Scientist: A tyrosine sits on a loop amid the helices of this site on our target, a resolvase/invertase-type recombinase catalytic domain-containing protein.

The target sequence is MGHLARLMGVKEARPYWDRLRGLYETHTTETQLCDGLADALGRSAGKEQFDGLVELLLDDSRDGVRVMFIPDIIRVGREQGWKVVESVADDPVLGKEASYRLHQRDLRRRAKARREARRNR

The starting minibinder, 91 residues long, is SKVEKIVELAKEMNAKEVIILGSFIAKAAQKKNAKKFRYLVSQLAKDPSKENQKKVIDALPEILEPIPPDVLSLIIDFAKALIEKRKAREQ

The predicted pose of the binder on its target:
């Protein structure tokens, strides 16, 4: 698949993350371009971009495009990323997506705990 | 033009570089215009033939046309960097 091509493309763009952010912040009105820039920012990000992703998520001057950063914040931030997602669970724009992700994590944790309990018997 | 520069750079690239560049362009493009282009990039990733590479390159003018100049400038610099990275490895 196309997943490897997409992953390779976003990884190679990581040195340009700050320029991508500037373009995202400049282009605020064309919905499809905004979505594309947000996707590129999220998928190109590594650990060094985590704080920048959080800033973009929390920027109330932008609209629902910000939900696109949630998966990447989780991917890059591990537990710190989950704390950010928890902090926005009641947000009127971000909360539906954040709550969905937290629910899915809870389901995975319960399944893991059940598997571990069986193994330890 | 910036579009013509990107096409010129893409013709200098190998299949891997065209896949990387095309994947990046597909993310920056308007989603309604990107569906056919993403398919072409996907096909090149599956089969990196000269024919599939040409199909992606030939599709560039259409997908790039509505992209703003400042975004096109970033795409140009990204394309140049891919080529220069390959040339550095070959030394």
């Amino acid at each position: 698949m196309g997943h490897l091509a997409r992953l390779m493309g976003v990884k190679e763009a990581r040195p340009y993350w700050d320029r991508l952010r500037g373009l995202y912040e400049t282009h605020t009105t064309e919905t499809q371009l905004c979505d594309g820039l947000a996707d590129a920012l999220g998928r190109s990000a590594g650990k060094e971009q985590f704080d920048g992703l959080v800033e973009l998520l929390l920027d109330d001057s932008r609209d629902g495009v910000r939900v696109m950063f949630i998966p990447d914040i989780i991917r890059v931030g591990r537990e710190q990323g989950w704390k950010v997602v928890e902090s926005v669970a009641d947000d009127p724009v971000l909360g539906k997506e954040a709550s969905y992700r937290l629910h899915q994590r809870d389901l995975r944790r319960r399944a893991k705990a059940r598997r571990e309990a069986r193994r330890n018997r | 033009s910036k579009v013509e520069k990107i096409v010129e750079l893409a013709k200098e690239m190998n299949a891997k570089e065209v896949i990387i560049l095309g994947s990046f362009i597909a993310k920056a493009a308007q989603k309604k215009n990107a569906k056919k282009f993403r398919y072409l990039v996907s096909q090149l990733a599956k089969d990196p033939s000269k024919e599939n590479q040409k199909k992606v390159i030939d599709a560039l003018p259409e997908i790039l046309e509505p992209i703003p100049p400042d975004v096109l400038s970033l795409i140009i610099d990204f394309a140049k960097a891919l080529i220069e990275k390959r040339k550095a490895r070959e030394q």

How do they meet?

Colleague: That tyrosine is Y16. The binder's fifth helix lies against it and reaches along to target R19, L23 and H27, while its second helix covers target M8, E12 and A40. All structures and binding changes here come from computation, and none from laboratory measurement.

Scientist: With the starting design as the current lead, does F78Y weaken binding?

Colleague: Yes, it is predicted to weaken it greatly. F78, on the binder's fifth helix, rests against target E12, A13 and Y16. Tyrosine adds only a hydroxyl, which may find neither room nor a partner there, though the variant has no reliable pose to confirm this.

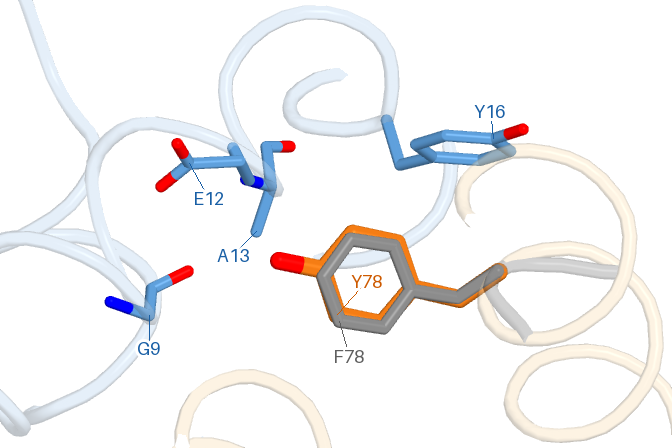
F78Y overlaid on the earlier pose, with the old side chain gray, the new one orange, and target G9, E12, A13 and Y16 blue. Here and below, any dashes link polar atoms that lie close in one sampled model; the description keeps to bonds found in a majority of the models.

Scientist: Relative to the current lead, is the I20S variant a tighter or a looser binder?

Colleague: Looser, by prediction. I20, on the binder's second helix, contacts target M8 and E12. With serine, the binder's placement becomes uncertain. A small polar side chain probably leaves that surface poorly covered.

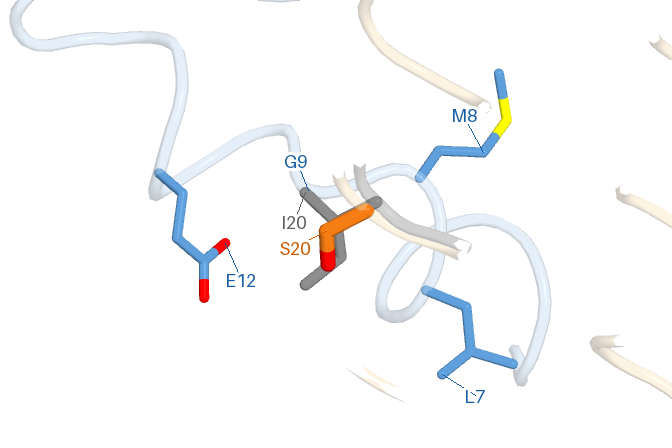
I20S beside target L7, M8, G9 and E12.

Scientist: Could you help me understand how I20L affects recognition of the target?

Colleague: Predicted recognition suffers. Leucine still meets target M8 and E12, but binder S23 loses its hydrogen bond to the backbone of target A5, and binder F78 leaves target A13. The different branching may alter how the helix seats.

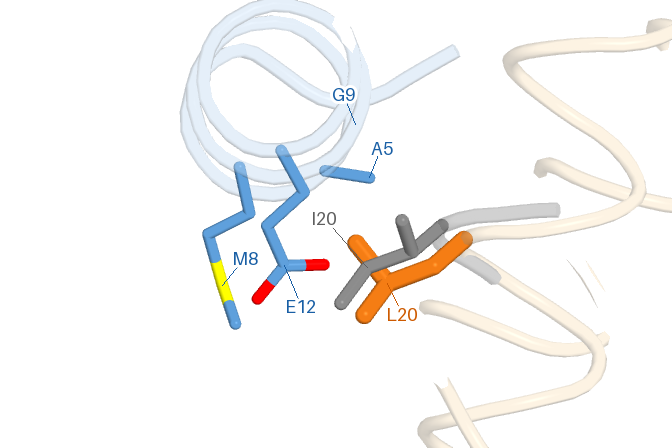
I20L with target A5, M8, G9 and E12.

Scientist: Does D70E weaken binding?

Colleague: Yes, in the prediction it does. D70, on the binder's fifth helix, lies against target L23 and H27 and hydrogen bonds to the histidine. The longer glutamate does the same, so the contacts don't explain the loss.

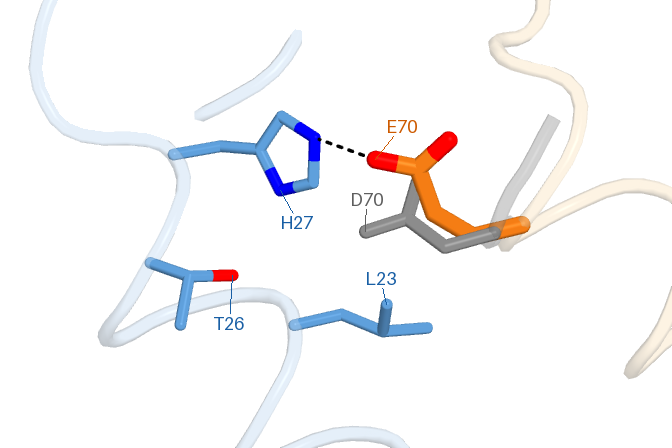
D70E near target L23, T26 and H27.

Scientist: Is the L74F variant tighter or looser than the current lead?

Colleague: Tighter, as modelled, and it becomes the current lead. On the fifth helix, leucine contacts target Y16, R19, L20 and L23, and phenylalanine keeps all but L20. Binder A81 also gains contact with target Y16, while binder I20 loses target M8. The broad ring plausibly fits this largely nonpolar patch better.

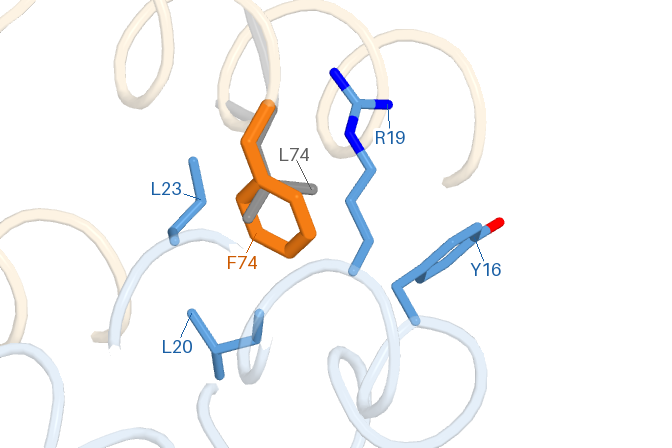
L74F among target Y16, R19, L20 and L23.

Scientist: What does D70L do to recognition?

Colleague: Recognition is predicted to suffer badly. Leucine resembles aspartate in shape, but its side chain cannot hydrogen bond to target H27. That is a likely cost, although no dependable pose emerges.

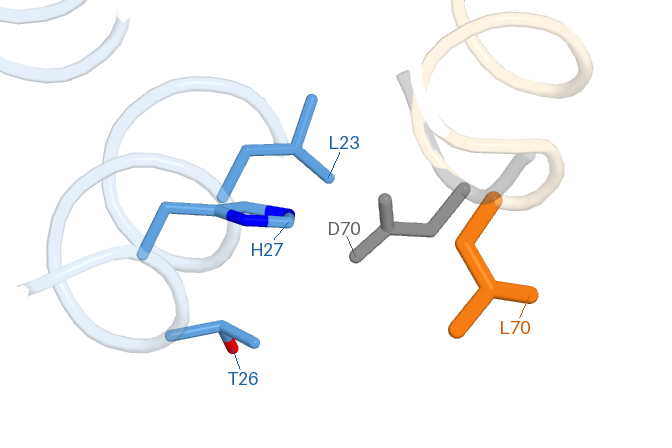
D70L laid onto the earlier pose beside target L23, T26 and H27.

Scientist: Does K27F weaken binding?

Colleague: No, predicted binding looks unaffected, and lysine stays. On the binder's second helix, K27 forms a salt bridge with target D39 but sits near the positive R6 and R43. Phenylalanine lies against those residues and target V10 without any charge, so lost attraction and relieved repulsion may cancel.

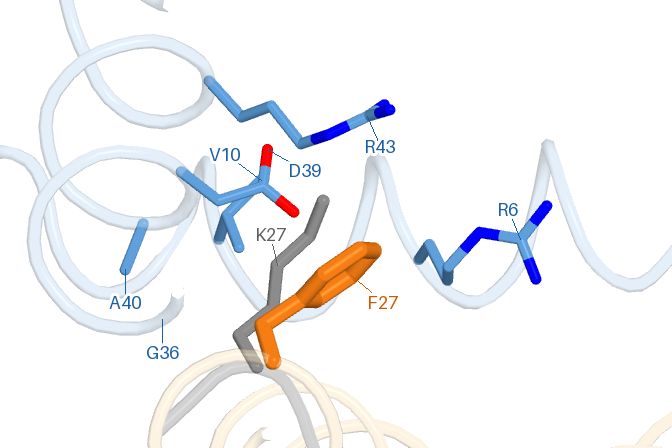
K27F with target R6, V10, D39, A40 and R43.

Scientist: Is the D70W variant a tighter or a looser binder?

Colleague: Far looser, the prediction says. Aspartate's fit against target L23 and H27 gives way to a complex with no trustworthy arrangement. Tryptophan may simply be too bulky for this small polar contact.

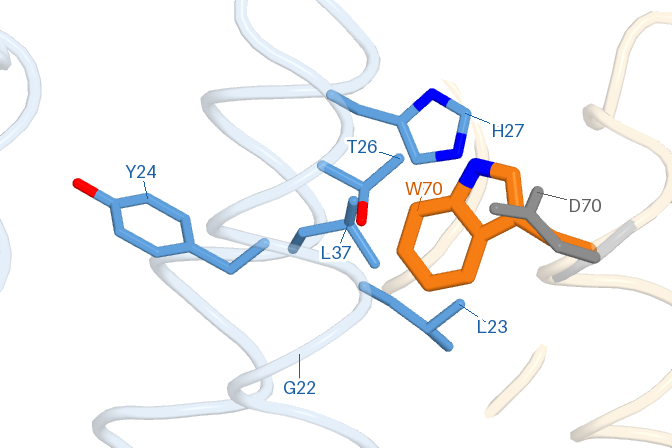
D70W superimposed on the earlier pose near target L23, Y24, T26 and H27.

Scientist: I wonder how A81V affects recognition.

Colleague: Computed recognition suffers greatly. Both side chains reach target Y16 from the fifth helix. With valine, however, binder I20 loses target E12, binder F24 loses target A13, and binder S23 loses its hydrogen bond to target A5. The added bulk may prop the second helix away from the target.

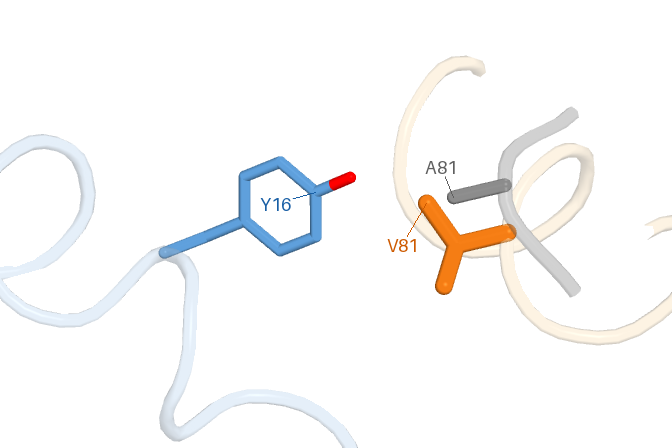
A81V next to target Y16.

Scientist: Does I20K weaken binding?

Colleague: Yes, it is expected to. Lysine keeps isoleucine's present contacts with target G9 and E12 and adds a salt bridge to E12, as does binder K85. Exposed salt bridges often barely repay the cost of shedding water, so they may be a poor exchange for isoleucine's nonpolar packing.

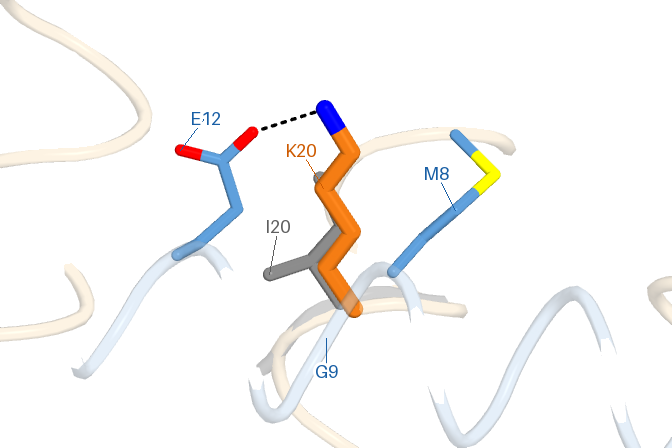
I20K facing target M8, G9 and E12.

Scientist: Against the current lead, is the Q53M variant tighter or looser?

Colleague: Neither; predicted affinity is about level, and the substitution is left out. Position 53 is on the binder's fourth helix, where neither side chain makes lasting contact with the target.

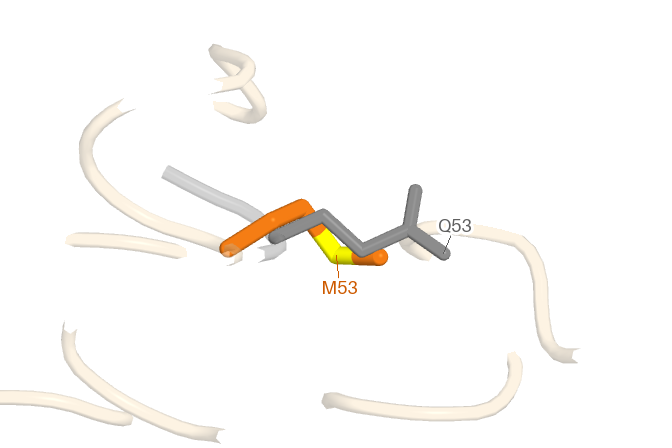
Q53M, with no target residue close enough to draw.

Scientist: How does A81G affect recognition?

Colleague: Predicted recognition improves, and A81G joins L74F in the current lead. Alanine presses against target Y16, whereas glycine only grazes it. Contacts from binder Q30 to target Q32 and binder K46 to target M1 also drop away, so added contact is not the explanation. Given the valine result, I infer that this spot needs clearance.

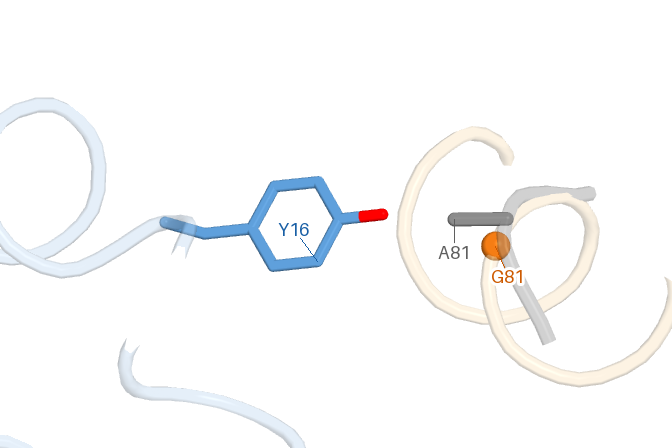
A81G beside target Y16.

Scientist: Does Q30S weaken binding?

Colleague: No, modelled binding looks unaffected, and glutamine stays. In the current lead this binder loop residue only brushes target Q32, as does serine, so there seems little to lose.

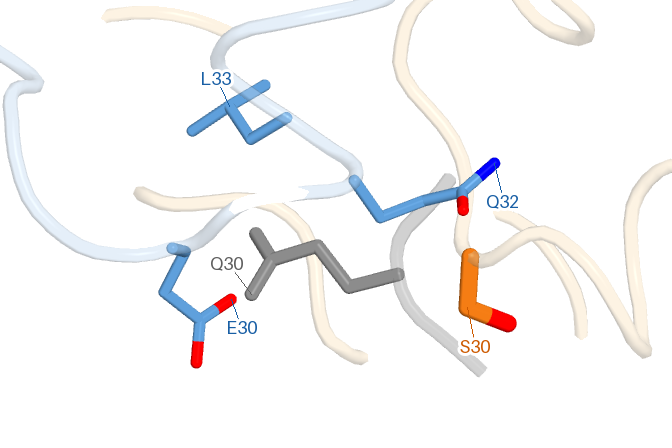
Q30S near target E30, Q32 and L33.

Scientist: Is the V71M variant tighter or looser?

Colleague: Looser, as computed. Valine, on the fifth helix, lightly touches target L23, H27 and L33. Methionine settles against target L23, L33 and L37, but the binder shifts and its K27 loses target A40. Fuller local packing may come at the expense of the overall fit.

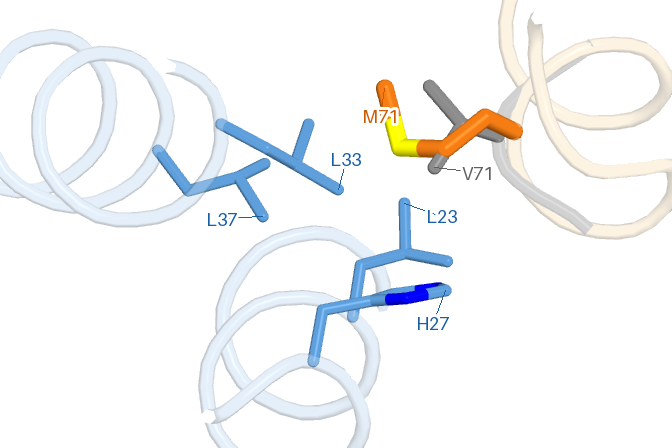
V71M among target L23, H27, L33 and L37.

Scientist: Help me understand the effect of D70N on recognition.

Colleague: Recognition suffers in the prediction. Asparagine keeps the contact with target L23 and the hydrogen bond to H27, but no longer nestles against that histidine. Since glutamate also falls short, the position seems to need both aspartate's charge and its short reach.

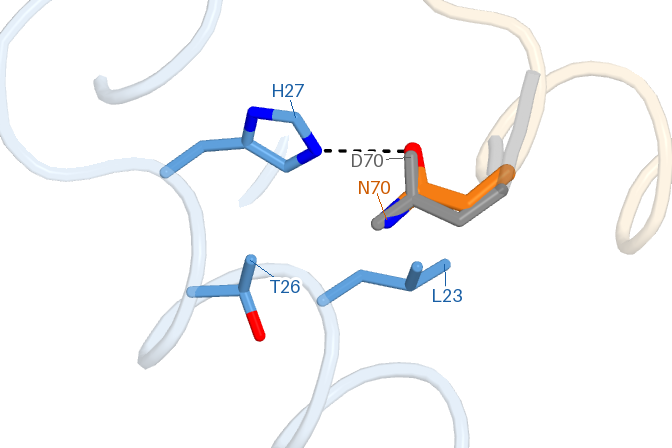
D70N with target L23, T26 and H27.

Scientist: Does K27E weaken binding?

Colleague: No, computed binding is about the same, so lysine remains. Glutamate exchanges the salt bridge to target D39 for a like-charge approach, but removes the repulsion with target R43 and touches R6. Binder K32 gains a backbone hydrogen bond with target Q32, and binder K85 a salt bridge with target E12. These effects may balance.

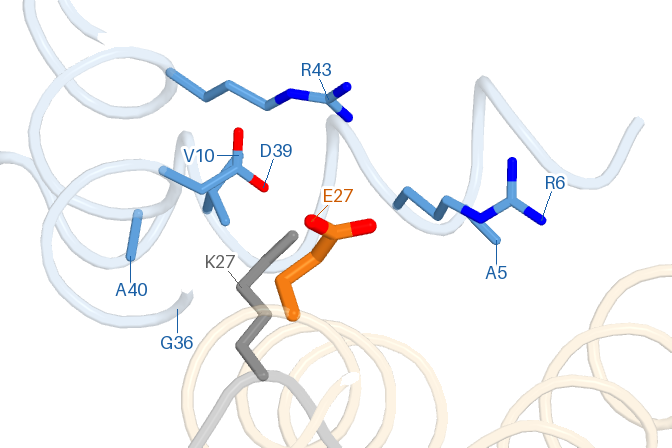
K27E near target R6, D39, A40 and R43.

Scientist: Relative to the current lead, is the F74V variant tighter or looser?

Colleague: Looser, by prediction. The ring now spans target Y16, R19, L20 and L23, while valine reaches only R19 and L23. A new backbone hydrogen bond between binder D77 and target Y16 apparently cannot replace that coverage.

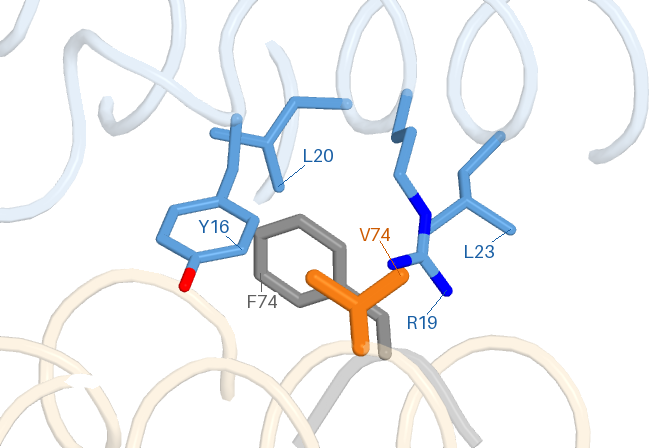
F74V facing target Y16, R19, L20 and L23.

Scientist: What is the effect of A28F on recognition?

Colleague: Modelled recognition improves, making this the current lead. Alanine, at the end of the second helix, scarcely reaches target L33, whereas phenylalanine lies on target G36 and L37. Binder F24 also trades target L20 for A40. Glycine leaves an open patch on a helix, which probably suits a flat ring.

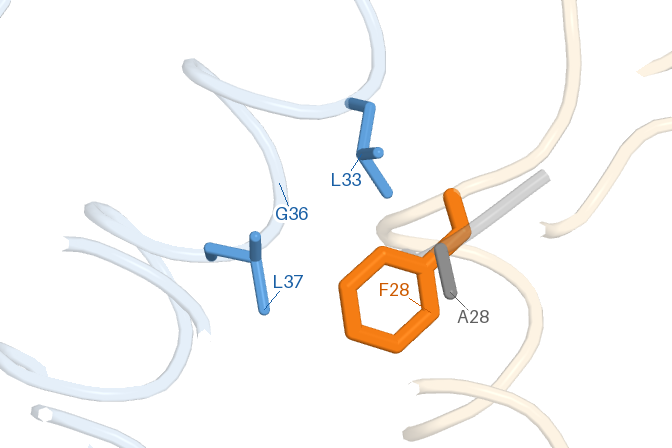
A28F beside target L33, G36 and L37.

Scientist: Which design ranks best overall?

Colleague: The one carrying A28F, L74F and A81G, which is predicted to bind far better than the start, with a confidently modelled interface.

Its sequence is SKVEKIVELAKEMNAKEVIILGSFIAKFAQKKNAKKFRYLVSQLAKDPSKENQKKVIDALPEILEPIPPDVLSFIIDFAKGLIEKRKAREQ

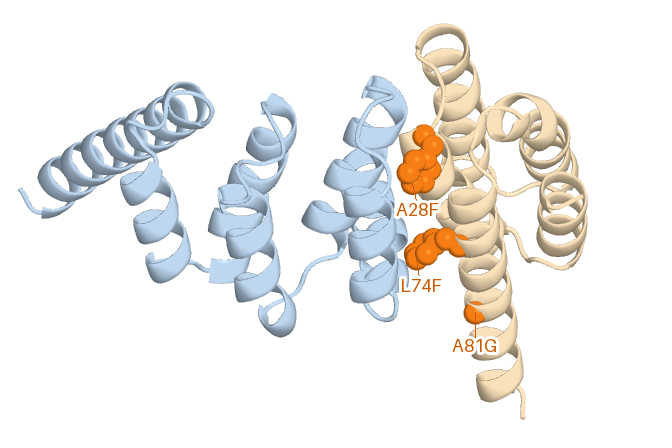
The final complex, with the target pale blue, the binder pale orange, and side chains that differ from the start as orange spheres.

Scientist: So what does this target want from a binder?

Colleague: The predictions favor aromatic packing from both helices. On the binder's fifth helix, F74 covers target Y16, R19, L20 and L23, and F78 meets target E12, A13 and Y16. On the second, F24 contacts target A13 and A40, F28 covers target G36 and L37, and isoleucine is the best residue tried at 20, over target M8, G9 and E12.

They also favor a short acid at binder 70, hydrogen bonded to target H27, and glycine at binder 81 beside target Y16. Binder D77 forms a salt bridge with target R19, though no variant tests it. Binder positions 27, 30 and 53 tolerate the substitutions tried.

In the binder, the predictions argue against a hydroxyl on the ring at 78, bulk at 81, a long side chain at 71, a smaller one at 74, and even conservative replacements for I20 or D70.